User: Which surface does this minibinder cover on its target, a putative endonuclease SegE-like GIY-YIG domain-containing protein from Acetobacteraceae?

Target: MYEVGHWQSPYTEDQINSSAGFTYLITHRESGVMYVGKKFTQSIRRKPVKGKVRKRKEVSRSNWLTYTSSSKYVNEGISKFGKNAFEFEILNIYSSRAETNYGELEEQVRRDVLRARDSEGNFQYCNLNIMCRFYRDKAKP

Starting binder: TLKDIVIKKVDESDLDIDETFDKIKDNVTKRFFKNLKNAKDPEEKRKIIRKFQRTMVIITDLQLYFFGGIDLDKIPAD

This is the structural model for those sequences.
Amino acid sequence: MYEVGHWQSPYTEDQINSSAGFTYLITHRESGVMYVGKKFTQSIRRKPVKGKVRKRKEVSRSNWLTYTSSSKYVNEGISKFGKNAFEFEILNIYSSRAETNYGELEEQVRRDVLRARDSEGNFQYCNLNIMCRFYRDKAKP
Amino acid sequence: TLKDIVIKKVDESDLDIDETFDKIKDNVTKRFFKNLKNAKDPEEKRKIIRKFQRTMVIITDLQLYFFGGIDLDKIPAD
């Protein structure tokens, strides 16, 4: 396991940068509530070209090294309790955007993120949807 | 149409494509919660939820289209 910024990772920074994206698990240390997501490692912008009408694609490294989550619950928790209240783990890296998206779906379904509960009946995950297609029954967005 | 509006926003943006879609999703989500808070009865709440879910499907399919994952004609206009 490597420490890459705030990420705990089975992969080196170079391996992650060479990938198209990764799946991740975030855990709130005190409550144990988790979040499963994905992050692409490349940023694609469309830039004007001098003397041309059509923009060109410009590929650069994404902000994955400092990125925390798309989850509102996680980001609000970081604001309230600090980043150290959470554990950030890279699960897998992928060679394409399509494989990254499928990897996220696979991890979310395998973990049953919309329904899984602990022994006290609390949701184990704060994920509210899978693919913006399947929503938690009580927390429809 | 929603499809045309989203395509125009992405085409006009200088930002990373995924970041542009994140902002669009955030705006739709904020409007959804505002509309849900102001809903006066369960029938109106049901309509707001269904519209939100449909809108998110179209937006996420459009994101796939921008990366070659789906044909544009497979995506409803709204």
């Amino acid at each position: 396991m490597y420490e890459v910024g705030h990420w705990q990772s089975p992969y080196t920074e170079d391996q992650i940068n060479s990938s198209a994206g990764f799946t991740y698990l975030i855990t709130h240390r005190e409550s144990g509530v988790m979040y499963v997501g994905k992050k692409f490692t490349q940023s694609i912008r469309r830039k004007p070209v001098k003397g041309k009408v059509r923009k060109r694609k410009e590929v650069s490294r994404s902000n994955w090294l400092t990125y925390t989550s798309s989850s509102k619950y996680v980001n609000e928790g970081i604001s309230k309790f600090g980043k150290n209240a959470f554990e950030f783990e890279i699960l897998n890296i992928y060679s394409s955007r399509a494989e990254t998206n499928y990897g996220e779906l696979e991890e979310q379904v395998r973990r049953d993120v919309l329904r899984a509960r602990d022994s006290e009946g609390n949701f184990q995950y704060c994920n509210l949807n899978i693919m913006c297609r399947f929503y938690r029954d009580k927390a429809k967005p | 149409t929603l499809k045309d509006i989203v395509i125009k926003k992405v085409d006009e943006s200088d930002l990373d494509i995924d970041e542009t879609f994140d902002k669009i999703k955030d705006n739709v989500t904020k409007r959804f919660f505002k509309n849900l808070k102001n809903a006066k009865d369960p029938e109106e709440k049901r309509k707001i939820i269904r519209k939100f879910q449909r809108t998110m499907v179209i937006i996420t399919d459009l994101q796939l289209y921008f990366f070659g994952g789906i044909d544009l004609d497979k995506i409803p206009a709204d």

Model: It covers an exposed strand rich in basic residues, part of a nearby helix, and a loop bearing cysteine, arginine and tyrosine. All structures and outcomes here are computed predictions, untested by experiment.

User: Take the best design so far as the reference, beginning with this one. Is complex formation favoured or disfavoured by I17F/D61Q?

Model: Strongly disfavoured, in the prediction. Binder Ile17 pairs backbones with target Ile44 and rests against Ile44 and Arg46, while binder Asp61 forms a salt bridge with target Arg133. The variant cannot be placed reliably, so added bulk and lost charge are only possible causes.

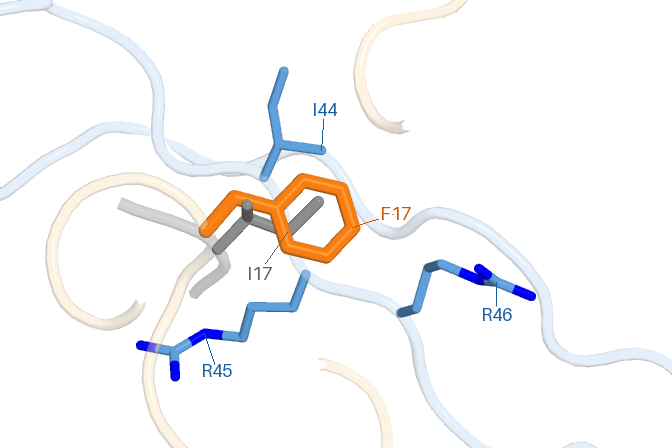
I17F beside target Ile44, Arg45 and Arg46, with the old side chain gray, the new one orange and target residues blue. In every panel, a dashed line is a polar contact in that particular model; the description keeps to bonds found in a majority of the models.

User: Should D16M/D61T bind worse than the reference?

Model: Yes, it is predicted to bind far worse. Asp16, in a binder loop, hydrogen-bonds to target Ser43 and the Ile44 backbone, which methionine's side chain is ill suited to do. Binder position 61 also loses its charge. No dependable pose emerges to show new contacts.

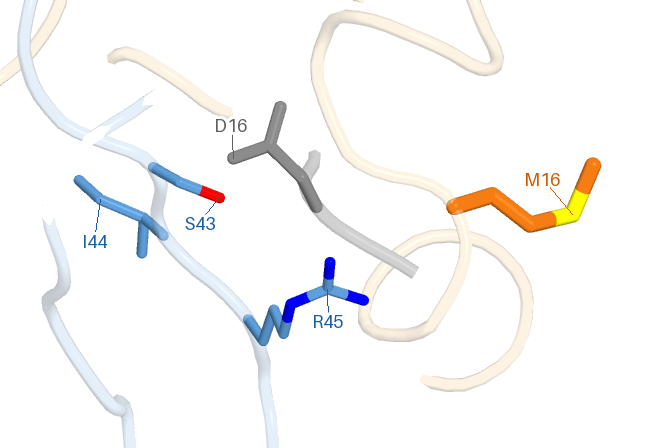
D16M laid onto the reference pose, near target Ser43, Ile44 and Arg45.

User: Does I17V/F66L leave affinity intact?

Model: Yes, predicted affinity is about the same, so the reference stays. Although the pose shifts, binder Val17 keeps its backbone bond and packing with target Ile44, losing Arg46. Binder Phe66 only grazed that arginine, so leucine probably gives up little.

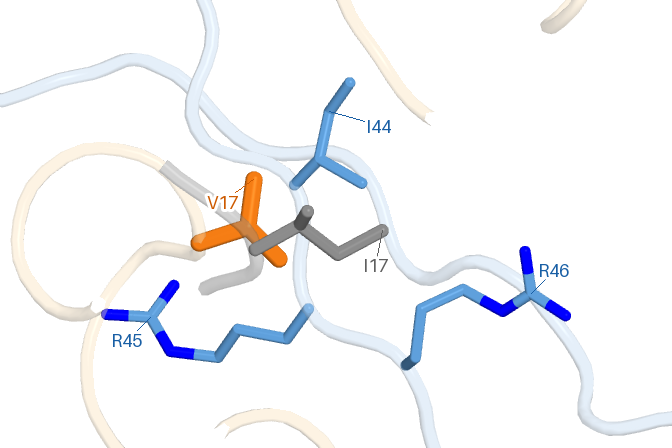
I17V beside target Ile44, Arg45 and Arg46.

User: What happens to binding with Q53R/F67D?

Model: Predicted binding increases, and this design becomes the reference. Both positions lie in the binder's third helix. Arg53 keeps glutamine's contact with target Tyr135 and adds a salt bridge to Asp137. Binder Phe67 lay against target Ile44 and Arg97; aspartate instead touches Phe40, forms a salt bridge with Arg97 and hydrogen-bonds to Asn101. Both new charges complement the target, so either could be responsible.

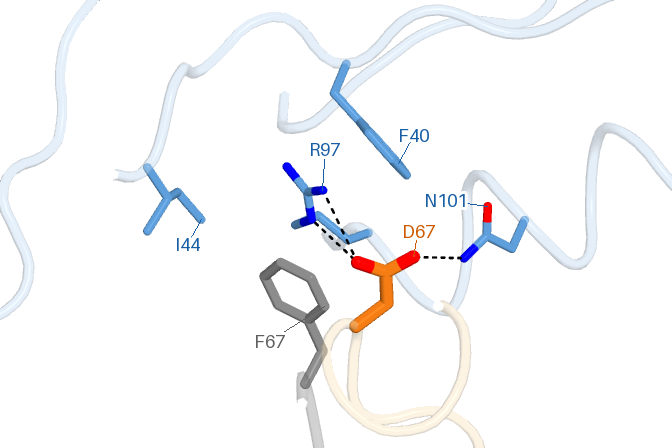
F67D among target Phe40, Ile44, Arg97 and Asn101.

User: Does R53Q/D67L favour or disfavour the complex?

Model: It is predicted to disfavour it heavily. Both new salt bridges disappear, though binder Leu67 lies against target Ile44 and Arg97. The pose shifts, and binder Asp61 also loses target Arg133.

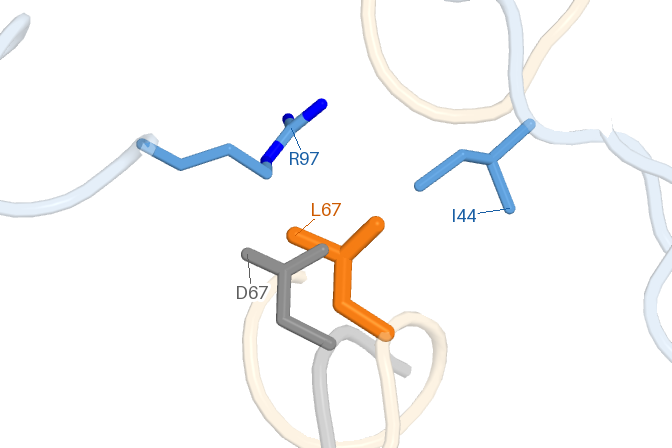
D67L near target Ile44 and Arg97, with the old binder laid onto the new pose.

User: Would E19L/D67S be a weaker binder than the reference?

Model: Yes, it is expected to be much weaker. Binder Ser67 hydrogen-bonds to target Arg97 but lacks the salt bridge and the contacts with Phe40 and Asn101. Binder Glu19 merely brushed target Arg45, so losing the aspartate is the likelier cause.

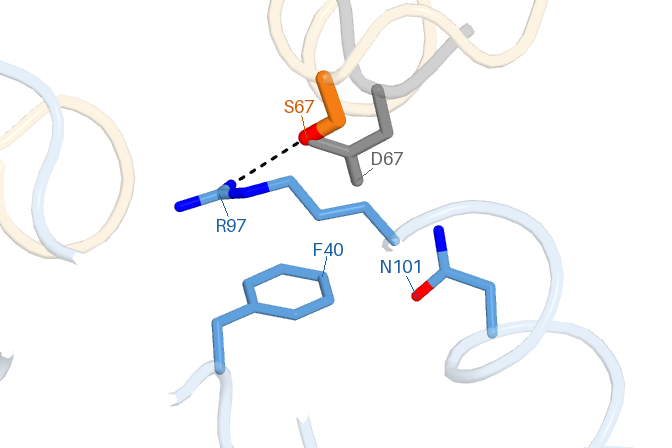
D67S beside target Phe40, Arg97 and Asn101.

User: Does affinity survive L15S/D16K?

Model: No, modelled affinity drops sharply. Binder Lys16 touches target Ser43 and Arg45 but loses aspartate's hydrogen bond to Ser43, and its positive charge may suit this basic strand poorly. Binder Ser15 also gives up leucine's faint contacts there.

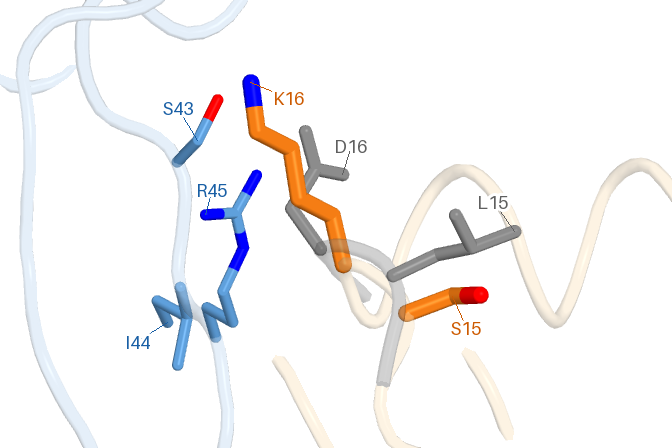
L15S/D16K along target Ser43, Ile44 and Arg45.

User: Suppose I introduce L15K/R53Y. What happens to binding?

Model: Predicted binding decreases. Binder Lys15 skims the strand as leucine did. Binder Tyr53 still meets target Tyr135 but cannot form a salt bridge with Asp137, suggesting that arginine's charge matters beyond its packing.

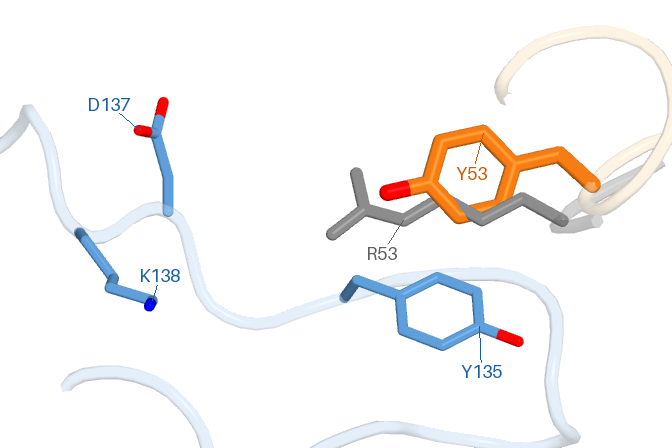
R53Y near target Tyr135, Asp137 and Lys138.

User: Is complex formation favoured or disfavoured by D11E/N35D?

Model: Neither, by prediction, and the reference stands. In the binder's first helix, Glu11 keeps a backbone hydrogen bond with target Lys55 but loses the salt bridge to Arg46, which therefore seems dispensable. Binder position 35 has no lasting contact either way.

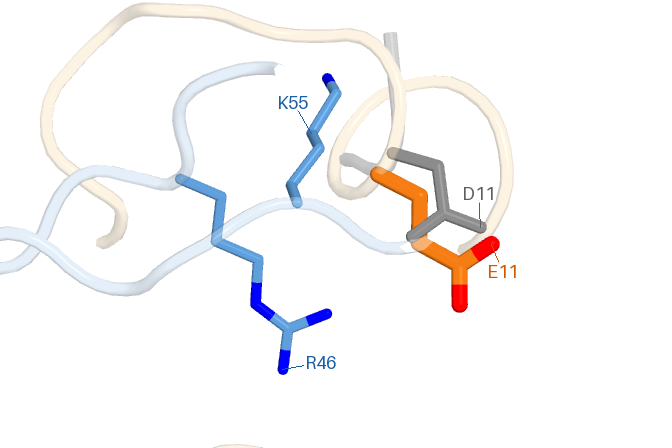
D11E beside target Arg46 and Lys55.

User: Should D14W/D16L bind less well than the reference?

Model: Yes, far less well, as modelled. Binder Trp14 retains the backbone bond to target Arg45 and adds contact with Pro48. Binder Leu16 lies against target Ser43 and Arg45 without aspartate's hydrogen bond, a loss that extra packing apparently cannot repay.

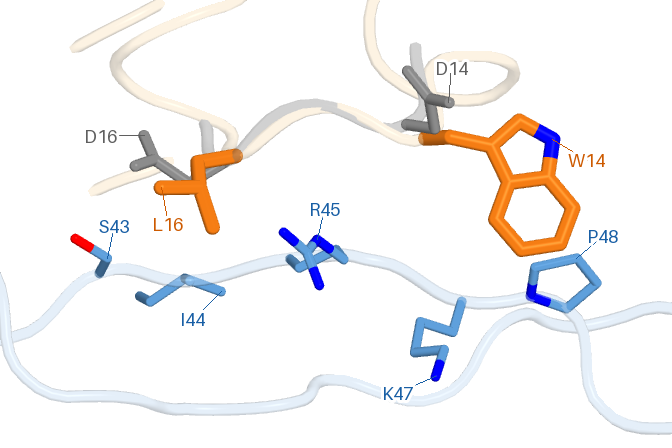
D14W/D16L along target Ser43, Ile44, Arg45 and Pro48.

User: Is affinity preserved with L15I/D67L?

Model: No, computed affinity falls steeply. Binder position 15 stays marginal, while Leu67 touches target Arg97 without the salt bridge or the hydrogen bond to Asn101. Binder Arg53 also loses its bridge to target Asp137, so the damage may spread beyond the substituted positions.

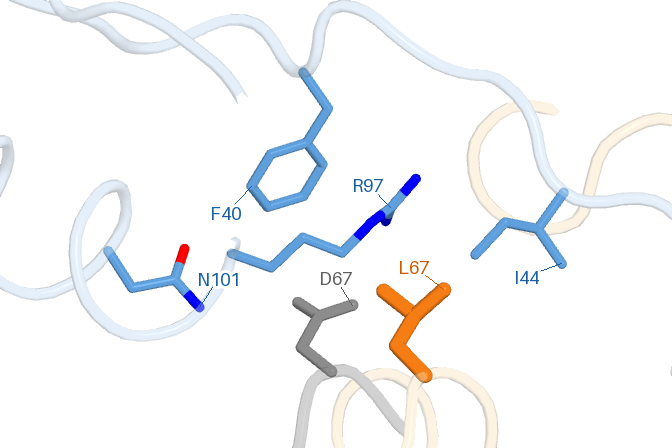
D67L among target Phe40, Ile44, Arg97 and Asn101.

User: What does L15A/D16E do to binding?

Model: Predicted binding decreases greatly. Binder Glu16 keeps the charge and bonds to the backbone of target Ile44, yet loses the hydrogen bond to Ser43. Aspartate's shorter reach may be important, although the change at binder position 15, a marginal contact, could contribute.

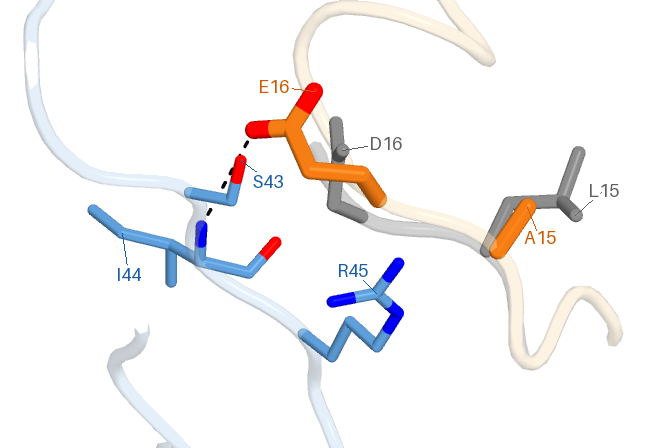
L15A/D16E beside target Ser43, Ile44 and Arg45.

User: Is the complex favoured or disfavoured by S13A/I17S?

Model: Disfavoured, according to the prediction. Binder Ser17 keeps the backbone bond with target Ile44, and binder position 13 remains peripheral, so the contacts do not explain the decline.

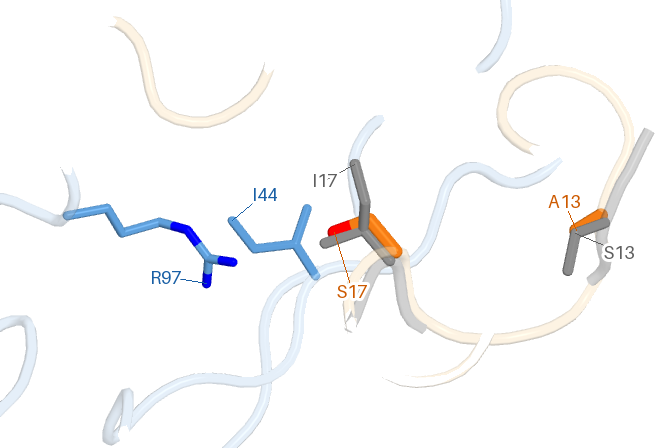
S13A/I17S with target Ile44 and Arg97.

User: Should E19D/T60K bind worse than the reference?

Model: No, it is predicted to bind better, and it becomes the reference. In the binder's third helix, Thr60 touched target Met131; lysine reaches both Met131 and Cys132, and binder Val57 gains contact with Cys132 too. Lysine's long hydrocarbon stem may cover this loop well enough to offset the like charge of nearby target Lys38. Binder Asp19 makes no persistent contact, but its contribution cannot be separated.

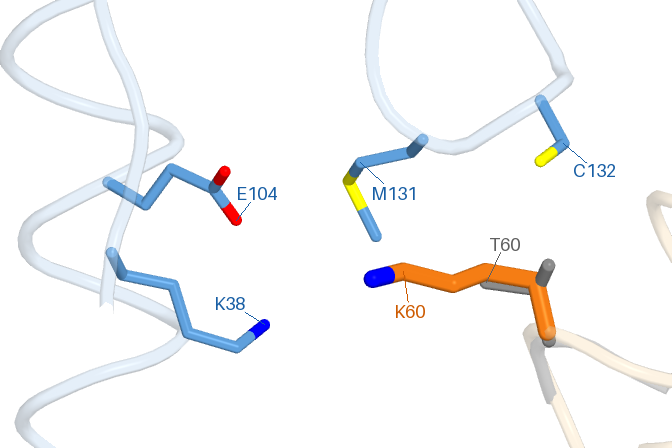
T60K among target Lys38, Glu104, Met131 and Cys132.

User: Does R53N/D61N leave affinity intact?

Model: No, expected affinity drops. Binder Asn53 still touches target Tyr135, but the two neutral amides forfeit the salt bridges to target Asp137 and Arg133. Either loss could matter.

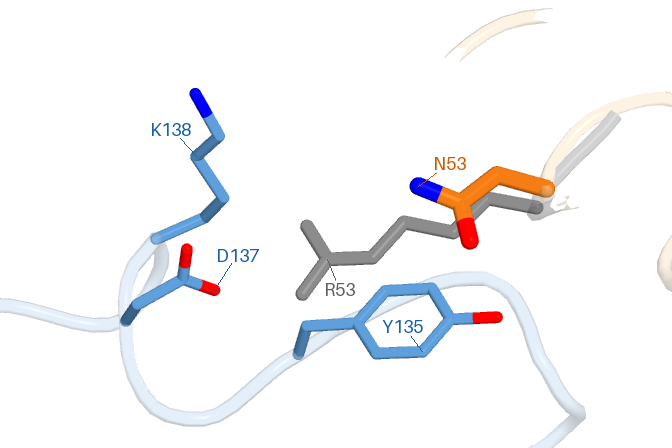
R53N near target Tyr135, Asp137 and Lys138.

User: If I introduce D11E/L64F, what happens to binding?

Model: Predicted binding stays about level, and the reference is unchanged. Binder Phe64 keeps leucine's contact with target Asn101 and adds Met131, while binder Glu11 again loses target Arg46. The effects may be small, or may cancel.

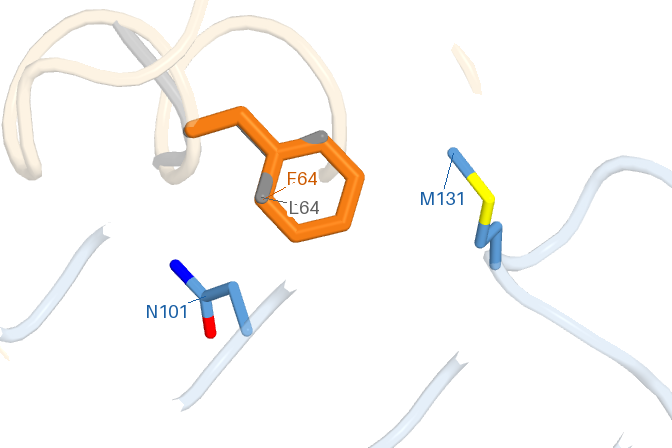
L64F beside target Asn101 and Met131.

User: Does D18E/F66I favour or disfavour complex formation?

Model: It disfavours it, as computed. Asp18, in the binder's second helix, rests on target Phe40 and pairs with Arg97. The longer glutamate keeps Phe40 but pairs with target Lys39 instead. Binder position 66 has no stable contact before or after, so the switch of partner is the likelier cause.

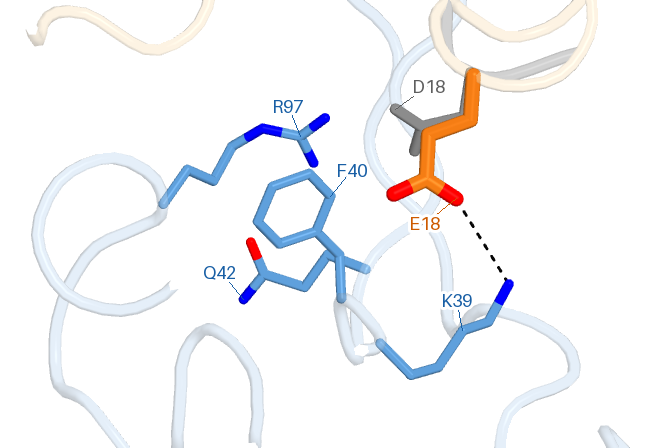
D18E among target Lys39, Phe40, Gln42 and Arg97.

User: Which design is best overall?

Model: The one carrying E19D/Q53R/T60K/F67D. It is predicted to bind far better than the start, with a confidently modelled interface.

Final binder: TLKDIVIKKVDESDLDIDDTFDKIKDNVTKRFFKNLKNAKDPEEKRKIIRKFRRTMVIIKDLQLYFDGGIDLDKIPAD

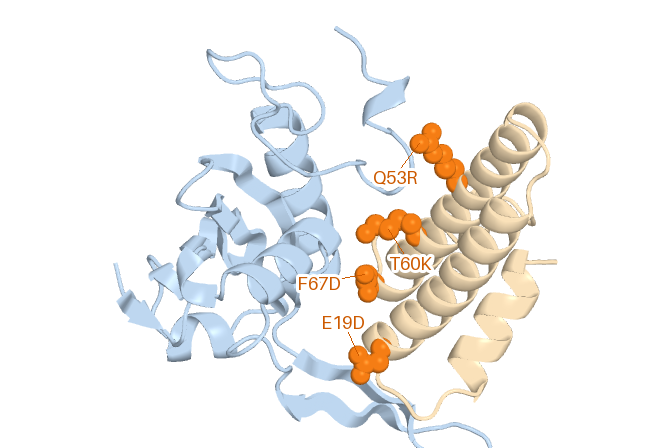
The whole final complex, with the target pale blue, the binder pale orange and side chains that differ from the start as orange spheres.

User: What does this target want from a binder?

Model: The predictions favour short acidic side chains in precise places: binder Asp16 at target Ser43, and binder Asp18 and Asp67 at target Arg97. Around the target's loop, they favour binder Arg53 opposite target Asp137, binder Asp61 opposite target Arg133, and a long side chain such as binder Lys60 across target Met131 and Cys132. Binder position 17, which pairs backbones with target Ile44, appears to suit isoleucine or valine, while positions 11, 64 and 66 seem more forgiving.

The predictions argue against neutralising binder positions 53, 61 or 67, putting hydrophobic or basic residues at 16, or lengthening Asp16 or Asp18 even to glutamate. Since substitutions came in pairs, each preference at a single position remains an inference.